# Fitting a minibinder to 7-cyano-7-deazaguanine synthase

The binder covers a patch of bacterial 7-cyano-7-deazaguanine synthase where short helices and loops mix small side chains and exposed backbone with charged groups. Every structure and binding effect here comes from computation alone.

Target: MAVILLSGGLDSALNLALAARDGKAHLALTMRYGQRAEAPELAASEKLARHYGAEWKSLDVSWLGEVNPTSLTRKGHALPLFQLDELDRLDLGTASAKAVWVANRNGLFLNIAAAYAEALGKTEVFVGFNREEAATFPDNSAAFMEALNRSLSFSTMNQVKIASYTLDWDKPEIMAQAIEAKLPLDLVWSCYEAGPDRCWVCESCKRSERALLSAGAEGKRWLNRMGWKA

Starting binder: QDPRRLTPDEIRAGLRRADRLVDEIEAQIRRGTNPKLPNMTPDDRDFAILHLRARARAARDDAELYLRQGNAVGAERVLRRFLAAL

Predicted starting complex, target first:
Amino acid sequence: MAVILLSGGLDSALNLALAARDGKAHLALTMRYGQRAEAPELAASEKLARHYGAEWKSLDVSWLGEVNPTSLTRKGHALPLFQLDELDRLDLGTASAKAVWVANRNGLFLNIAAAYAEALGKTEVFVGFNREEAATFPDNSAAFMEALNRSLSFSTMNQVKIASYTLDWDKPEIMAQAIEAKLPLDLVWSCYEAGPDRCWVCESCKRSERALLSAGAEGKRWLNRMGWKA
Amino acid sequence: QDPRRLTPDEIRAGLRRADRLVDEIEAQIRRGTNPKLPNMTPDDRDFAILHLRARARAARDDAELYLRQGNAVGAERVLRRFLAAL
């Protein structure tokens, strides 16, 4: 039985789905840290947790957004805009990373989730780390997870371990697995914006678009259902 | 299916080559001569250097972790993705 760090995005949603398949989905935690997409992330996370029968809780960590005056507090995280062939460019990746980087975010969130796991007698925390994100964000890496687990071997009496079903997958593999698992992709919110619809021009939307296109005809059917316009 | 798979020694050599490339890119950023990062403010330049170094460290640590686990495929994928993002 496990705690799931759930943001409403694809990777965290798939980790919830796979944990539920394995009978491990107990509690899904969603952090409120002043992110621009907070409202749609909360809505998506609650619906996903309900869909899989996990308890859901959101936690107020707004102080984190206050000490990290990035795009989260300046409403600029919608830029830069991306085309599909720009997703691996250094200049756009660096600008996007700067716009959304919140110091020690995953470290804090995973330690909070680990505290909840021990308090509830659970031994695992699942997080949506993946190989594609790790190339841009070092706090998504396998090495970061190993180091954090080393630290948690001292700080949790029941030896809570952080794990990720998606750790070694790129977005196309994650999307294929999500389709196979029958994840309700229309409940997922990966967009950095808080609009009524997904923007399809931010880095996160474009990575989802690339992954869905690689899933063949079924991926295209989902794109159409989700209101995609190339 | 695996005619071009890198050996662990080739992966480690690739990591050393990546370190040299990272040093060169950092120097270009400091001088303002990197063609992919024009017109940076000092704060943007400082972030770009910190970000580059953090990504390089993570890639090296991941590749070494995978090699210790006997997972040369995983290590090679980390190296190739990091180099492609430079």
């Amino acid at each position: 039985m496990a705690v799931i760090l759930l943001s409403g995005g694809l990777d965290s949603a798939l980790n919830l789905a796979l944990a539920a398949r394995d009978g491990k989905a107990h509690l899904a935690l969603t952090m409120r840290y002043g992110q621009r997409a907070e409202a749609p992330e909360l809505a998506a996370s609650e619906k996903l947790a309900r869909h899989y029968g996990a308890e859901w809780k959101s936690l107020d960590v707004s102080w984190l957004g206050e000490v990290n005056p990035t795009s989260l507090t300046r409403k600029g995280h919608a830029l830069p805009l991306f085309q599909l062939d720009e997703l691996d460019r250094l200049d756009l990746g660096t600008a996007s990373a700067k716009a959304v980087w919140v110091a020690n975010r995953n470290g804090l969130f995973l330690n909070i989730a680990a505290a909840y796991a021990e308090a509830l007698g659970k031994t695992e925390v699942f997080v949506g780390f993946n190989r594609e994100e790790a190339a841009t964000f070092p706090d998504n890496s396998a090495a970061f997870m190993e180091a954090l687990n080393r630290s948690l071997s001292f700080s949790t009496m029941n030896q809570v371990k952080i794990a990720s079903y998606t750790l070694d997958w790129d977005k196309p593999e994650i999307m294929a697995q999500a389709i196979e698992a029958k994840l309700p992709l229309d409940l997922v919110w990966s967009c950095y914006e808080a609009g009524p619809d997904r923007c399809w021009v931010c880095e996160s939307c474009k990575r989802s678009e690339r992954a869905l296109l690689s899933a063949g005809a079924e991926g295209k059917r989902w794109l159409n259902r989700m209101g995609w316009k190339a | 299916q695996d005619p071009r798979r890198l050996t662990p020694d080739e992966i480690r050599a690739g990591l050393r080559r990546a370190d040299r490339l990272v040093d060169e890119i950092e120097a270009q950023i400091r001088r303002g001569t990197n063609p992919k990062l024009p017109n940076m403010t000092p704060d943007d330049r400082d972030f770009a250097i910190l970000h580059l170094r953090a990504r390089a460290r993570a890639a090296r640590d991941d590749a070494e972790l995978y090699l210790r686990q006997g997972n040369a495929v995983g290590a090679e994928r980390v190296l190739r993705r990091f180099l492609a993002a430079l």

The binder has 86 residues, and those numbered 90 or higher below are the target's. Each round mutates the incumbent, the best design so far.

## Round 1: H51M

The binder's His51, in helix 2, rests on the target's Ala97 and hydrogen-bonds to the Thr136 backbone. Does H51M improve, impair or maintain binding? It likely impairs it. Methionine only grazes its neighbours and cannot replace that hydrogen bond, which may explain the loss.

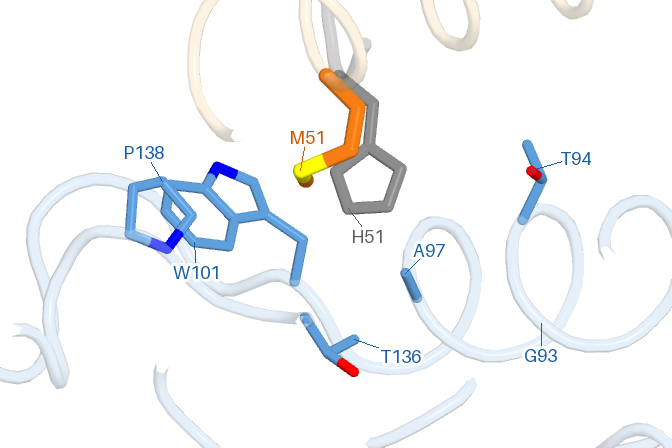
H51M near the target's Ala97 and Thr136, with the old side chain gray, the new one orange and target residues blue. Here and below, any dashes link polar atoms that lie close in one sampled model; a bond that most other predictions lack is treated as absent in the text.

## Round 2: R55Y+Y66K

In helix 2, Arg55 hydrogen-bonds to the target's Ala135 backbone and touches Thr136, while Tyr66 hydrogen-bonds to Asp168. After R55Y+Y66K, how well does the design bind? Probably far less well. No reliable pose emerges, so the blame cannot be divided.

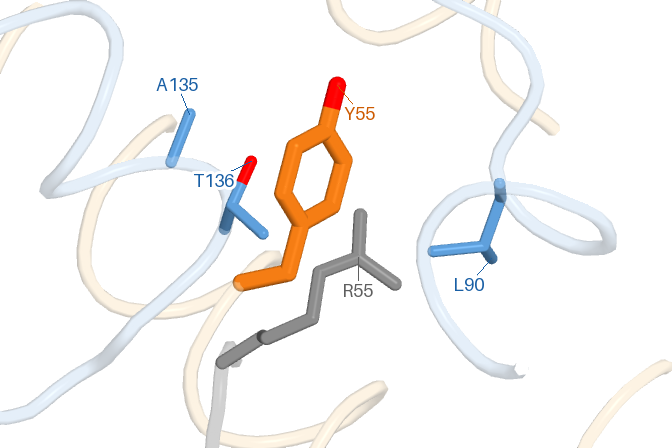
R55Y beside the target's Leu90, Ala135 and Thr136.

## Round 3: D62Q

Asp62, in helix 2, sits against the target's Ser141 and Ala142 and hydrogen-bonds to the backbone of Ala142 and Ala143. Should D62Q bind worse than the incumbent? Yes, far worse, by prediction. Only the Ala142 packing survives, suggesting glutamine is too long to meet that backbone.

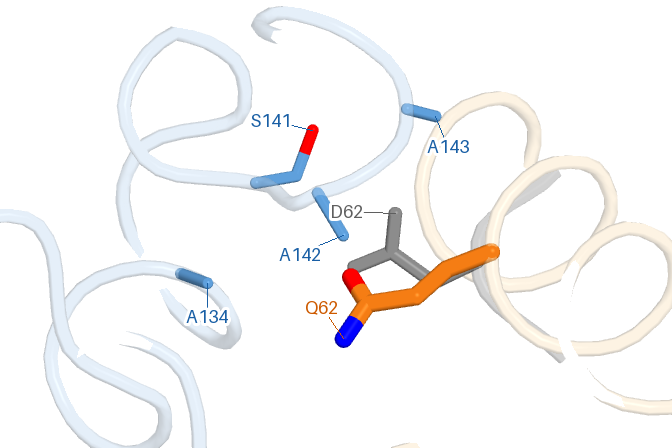
D62Q beside the target's Ser141, Ala142 and Ala143.

## Round 4: A58N

Ala58, midway along helix 2, rests on the target's Pro138. Does A58N help, hurt or change nothing? It likely hurts binding. Asparagine adds hydrogen bonds to Ser141 and the Ala134 backbone, but the binder's Asp62 loses its packing. The extra bulk may disturb a close fit.

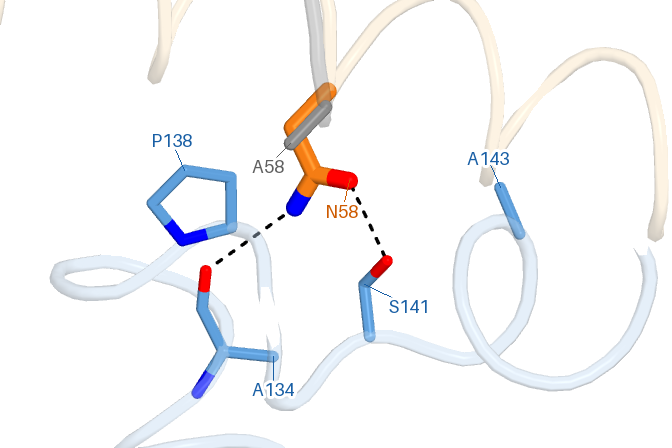
A58N among the target's Ala134, Pro138 and Ser141.

## Round 5: H51W

Back to His51, between the target's Ala97 and Thr136. How does binding look after H51W? Probably about as good as before. Tryptophan keeps the backbone hydrogen bond and spreads over Gly93, Thr94, Ala97 and Thr136. A ring NH seems to matter more than added surface, and the incumbent stays.

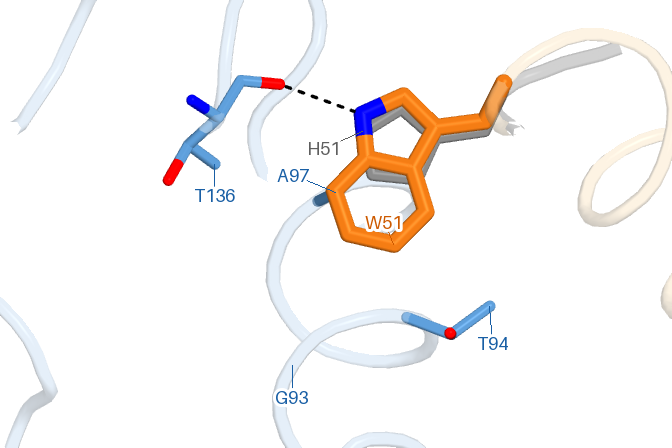
W51 of the H51W variant against the target's Gly93, Thr94, Ala97 and Thr136.

## Round 6: K36R+A58D

Lys36, in a binder loop, brushes the target's Asp91, and Ala58 sits on Pro138. Should K36R+A58D bind worse? Yes, it is predicted to be far worse, with no dependable pose. Burying a charge against proline could be costly, though neither mutation is isolated.

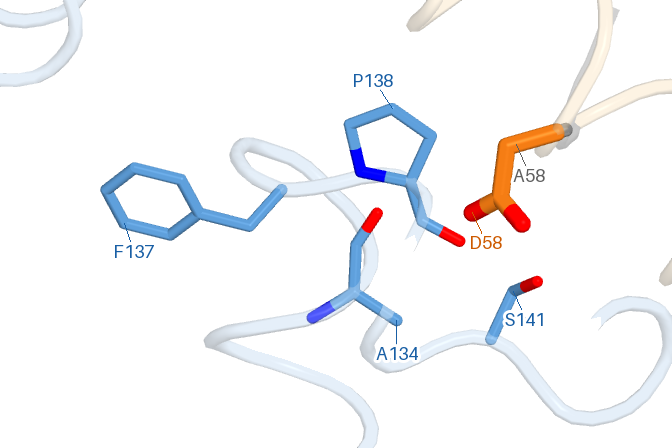
A58D, laid onto the earlier design's pose, near the target's Phe137, Pro138 and Ser141.

## Round 7: R77L

Arg77, in helix 3, lies against the target's Arg131, positive beside positive. Does R77L strengthen, weaken or preserve binding? It likely weakens it. Leucine still touches Arg131 and removes the like-charge pairing, while the binder's His51 loses Ala97. These contacts offer no clear explanation.

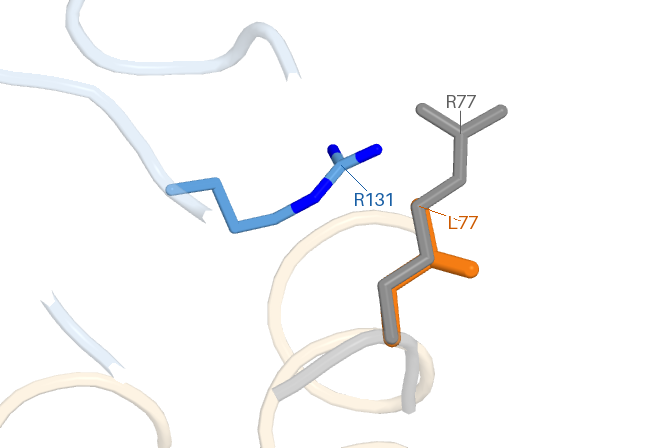
R77L beside the target's Arg131.

## Round 8: F47Y

Phe47, in helix 2, lies across the target's Thr94, Ala97 and Lys98. After F47Y, how well does the design bind? Probably less well. Tyrosine loses Ala97, and its hydroxyl finds no hydrogen bond with the target, so a polar tip may suit this spot poorly.

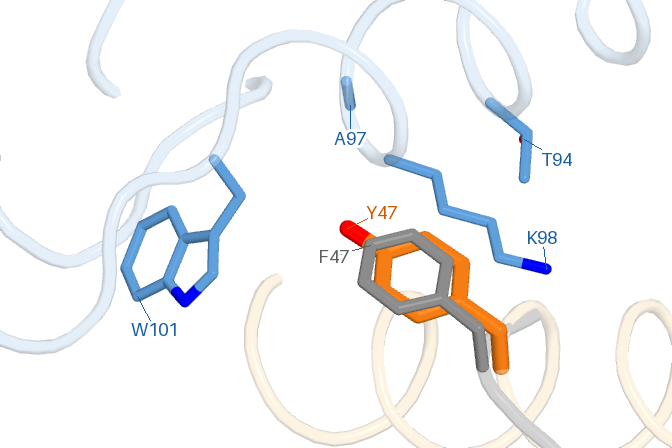
F47Y near the target's Thr94, Ala97, Lys98 and Trp101.

## Round 9: R55Y+L86F

Arg55 holds the target's Ala135 backbone, and the binder's terminal Leu86 grazes Leu90. Would R55Y+L86F bind worse than the incumbent? Yes, far worse in the prediction. Both new rings reach Leu90, but the Ala135 hydrogen bond disappears and the binder's Phe47 slips off Thr94. With R55Y in two large losses, arginine's bond looks valuable.

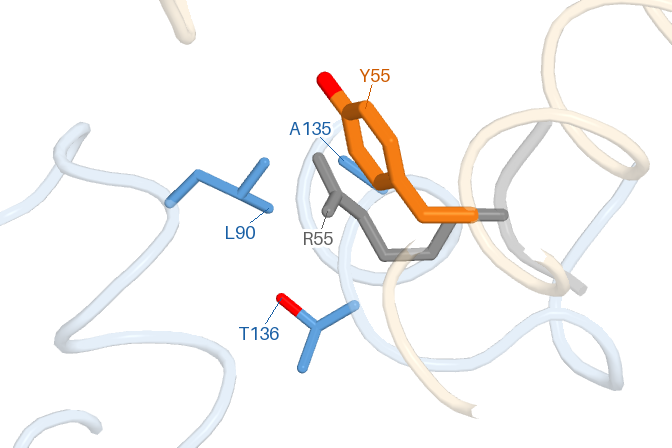
R55Y near the target's Leu90, Ala135 and Thr136.

## Round 10: Y66K+E76Q

Tyr66 packs against and hydrogen-bonds to the target's Asp168, while Glu76, in helix 3, has no lasting target contact. Does Y66K+E76Q improve, impair or maintain binding? It likely impairs it. Lysine forms a salt bridge with Asp168 and Gln76 stays out of contact, but the binder's Asp62 loses both backbone hydrogen bonds. Tyrosine's ring may help seat this end of the helix.

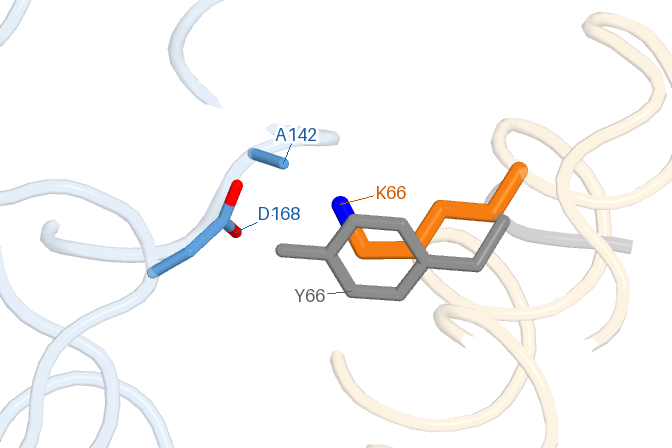
Y66K beside the target's Ala142 and Asp168.

## Round 11: H51W+A58N

His51 meets the target's Ala97 and Thr136, and Ala58 meets Pro138. How does binding fare after H51W+A58N? Probably worse than before. Each new residue repeats the contacts it made alone, while the binder's Arg55 loses its Ala135 bond and Asp62 leaves Ser141. The single mutations point to A58N as the cause.

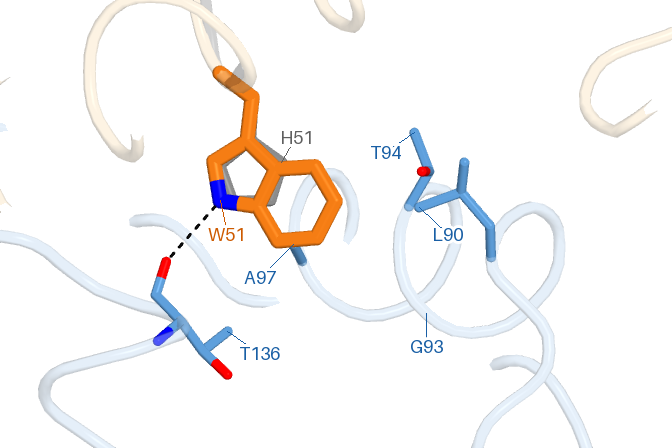
H51W near the target's Thr94, Ala97 and Thr136.

## Round 12: A48L+A58H

In helix 2, Ala48 skims the target's Thr94 and Ala58 rests on Pro138. Should A48L+A58H bind worse? Yes, it is expected to bind far worse, and no convincing pose appears. Either enlargement could be responsible, but crowding at Pro138 would fit the other replacements of Ala58.

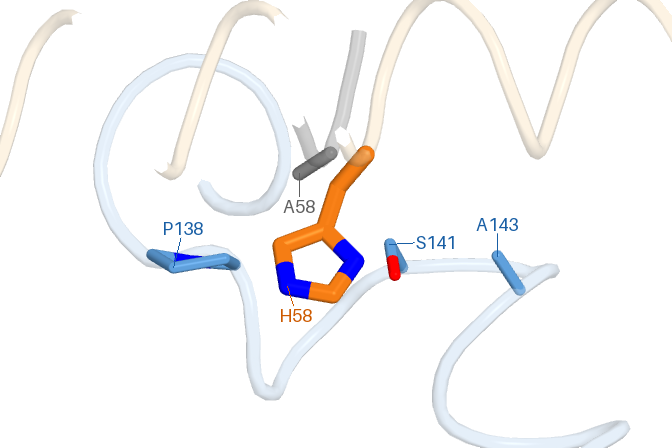
A58H near the target's Pro138, Ser141 and Ala143.

## Round 13: D62T

Asp62 again, with its packing on the target's Ser141 and Ala142 and its two backbone hydrogen bonds. Does D62T help, hurt or change nothing? It likely helps binding, and becomes the incumbent. Threonine keeps only the Ala143 backbone bond, and the binder's Arg81 now packs against Arg131. Unlike glutamine, threonine is short, and it may make this bond without the cost of stripping water from a charge.

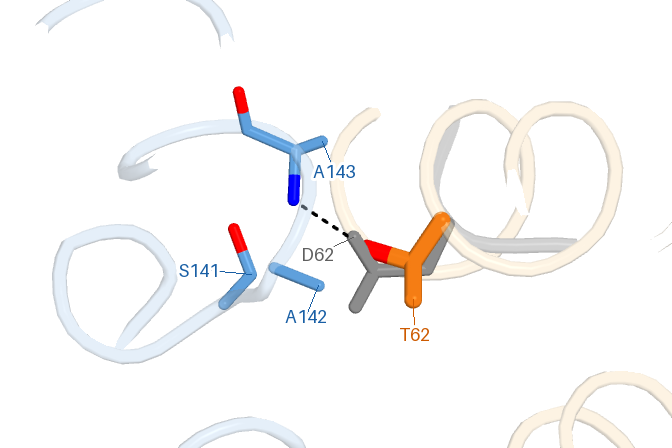
D62T beside the target's Ser141, Ala142 and Ala143.

## Round 14: H51W+Y66R

With Thr62 in place, Tyr66 touches the target's Ala142 as well as bonding to Asp168, and His51 still meets Ala97 and Thr136. After H51W+Y66R, how well does the design bind? Probably less well. Trp51 keeps the backbone bond, while Arg66 trades the ring's packing for a salt bridge with Asp168. H51W was neutral in the earlier design, so suspicion falls on Y66R.

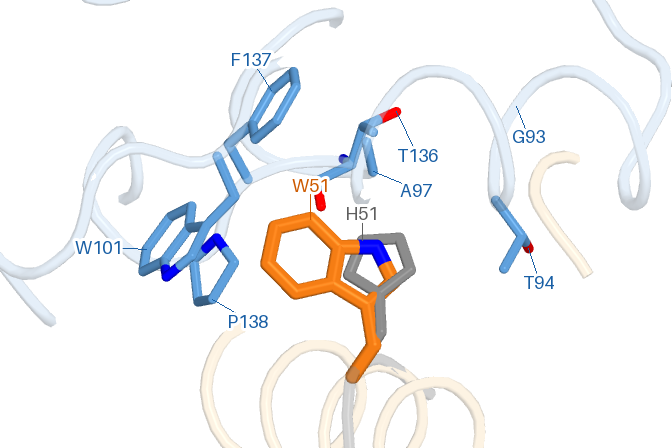
H51W near the target's Ala97, Trp101 and Thr136.

## Round 15: L65I+L86F

Leu65, in helix 2, leans on the target's Ala142 and Glu146, and Leu86 grazes Leu90. Should L65I+L86F bind worse than the incumbent? No, about the same is predicted, so neither is kept. Isoleucine trades Ala142 for Ala143, Phe86 settles on Leu90, and the binder's Tyr66 loses Ala142. This looks like an even exchange of packing.

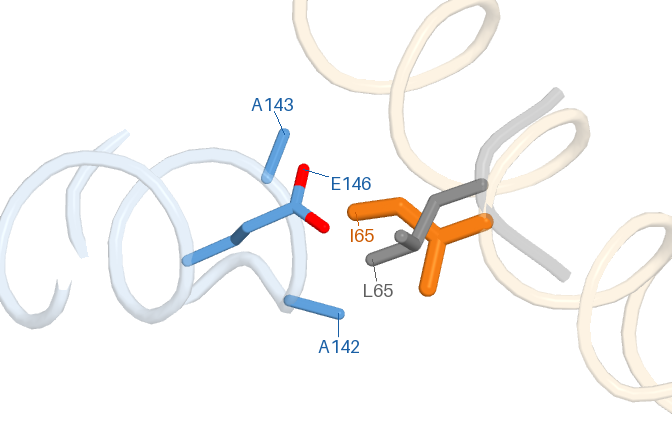
L65I beside the target's Ala142, Ala143 and Glu146.

## Round 16: L86F

Leu86 makes only glancing contact with the target's Leu90. Does L86F alone strengthen, weaken or preserve binding? It likely preserves it, and the incumbent stays. The ring packs more fully against Leu90, but contact at a chain end, which is often mobile, may be worth little.

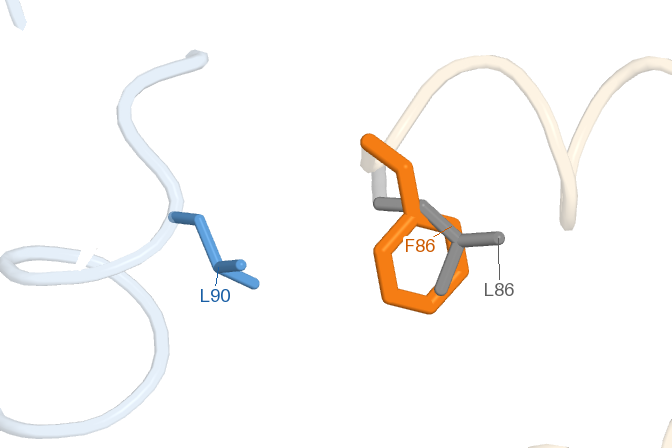
L86F beside the target's Leu90.

## Round 17: F47W+L86V

Phe47 covers the target's Thr94, Ala97 and Lys98, while Leu86 brushes Leu90. How well does the design bind after F47W+L86V? Probably better than before, and both mutations are carried forward. Tryptophan keeps all three contacts and adds Trp101, though the binder's His51 lets go of Ala97. Val86 still only brushes Leu90. The broader ring is a plausible cause, but neither mutation is tested alone.

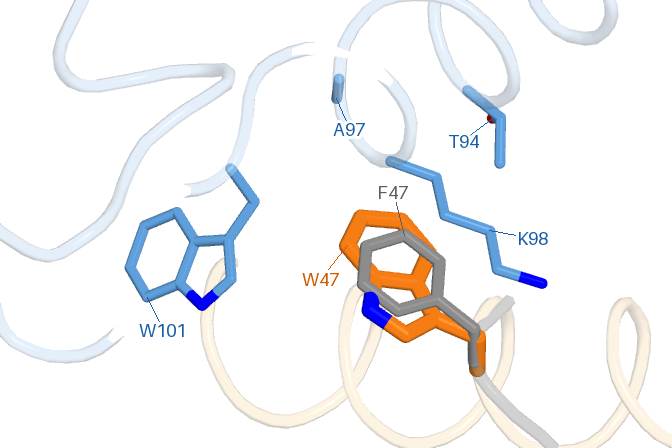
F47W against the target's Thr94, Ala97, Lys98 and Trp101.

## What this target wants

The best design overall carries F47W+D62T+L86V and is predicted to bind far better than the start, with a confidently modelled interface.

Final binder: QDPRRLTPDEIRAGLRRADRLVDEIEAQIRRGTNPKLPNMTPDDRDWAILHLRARARAARDTAELYLRQGNAVGAERVLRRFLAAV

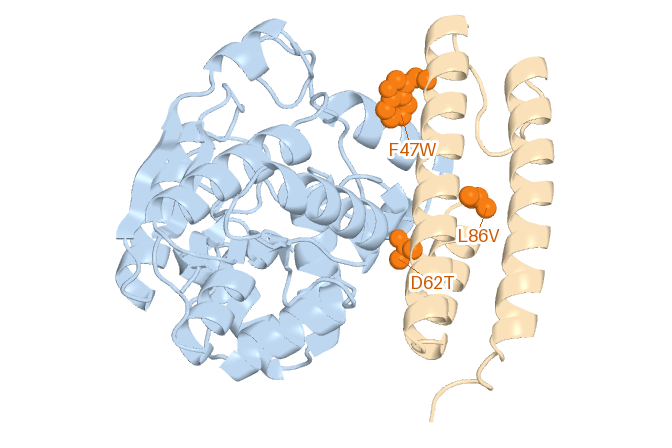
The final complex, with the target pale blue, the binder pale orange and side chains that differ from the start as orange spheres.

Helix 2 carries most of the interface. The predictions favor a broad aromatic at binder position 47, over the target's Thr94, Ala97, Lys98 and Trp101, and a tiny alanine at 58, against Pro138. They also favor side chains that hydrogen-bond to target backbone: a ring NH at 51 for Thr136, arginine at 55 for Ala135, and a short, neutral threonine at 62 for Ala143.

Around this core, they favor keeping Tyr66 on the target's Asp168, and Arg77, which in the final model forms a salt bridge with Glu173 despite lying near Arg131. The binder's Asp43 and Asp44 pair with Lys98, Arg81 pairs with Asp170, and loop residues 36 to 38 cover Leu90 and Asp91, though their individual worth is unresolved. Positions 65 and 86 appear to tolerate hydrophobic swaps.

The predictions argue against tyrosine at 47, methionine at 51, anything larger at 58 and glutamine at 62. Designs with tyrosine at 55 or a positive charge at 66 also fare worse, always alongside another mutation. A new hydrogen bond or salt bridge seems to be a poor trade when it unsettles the neighbouring contacts.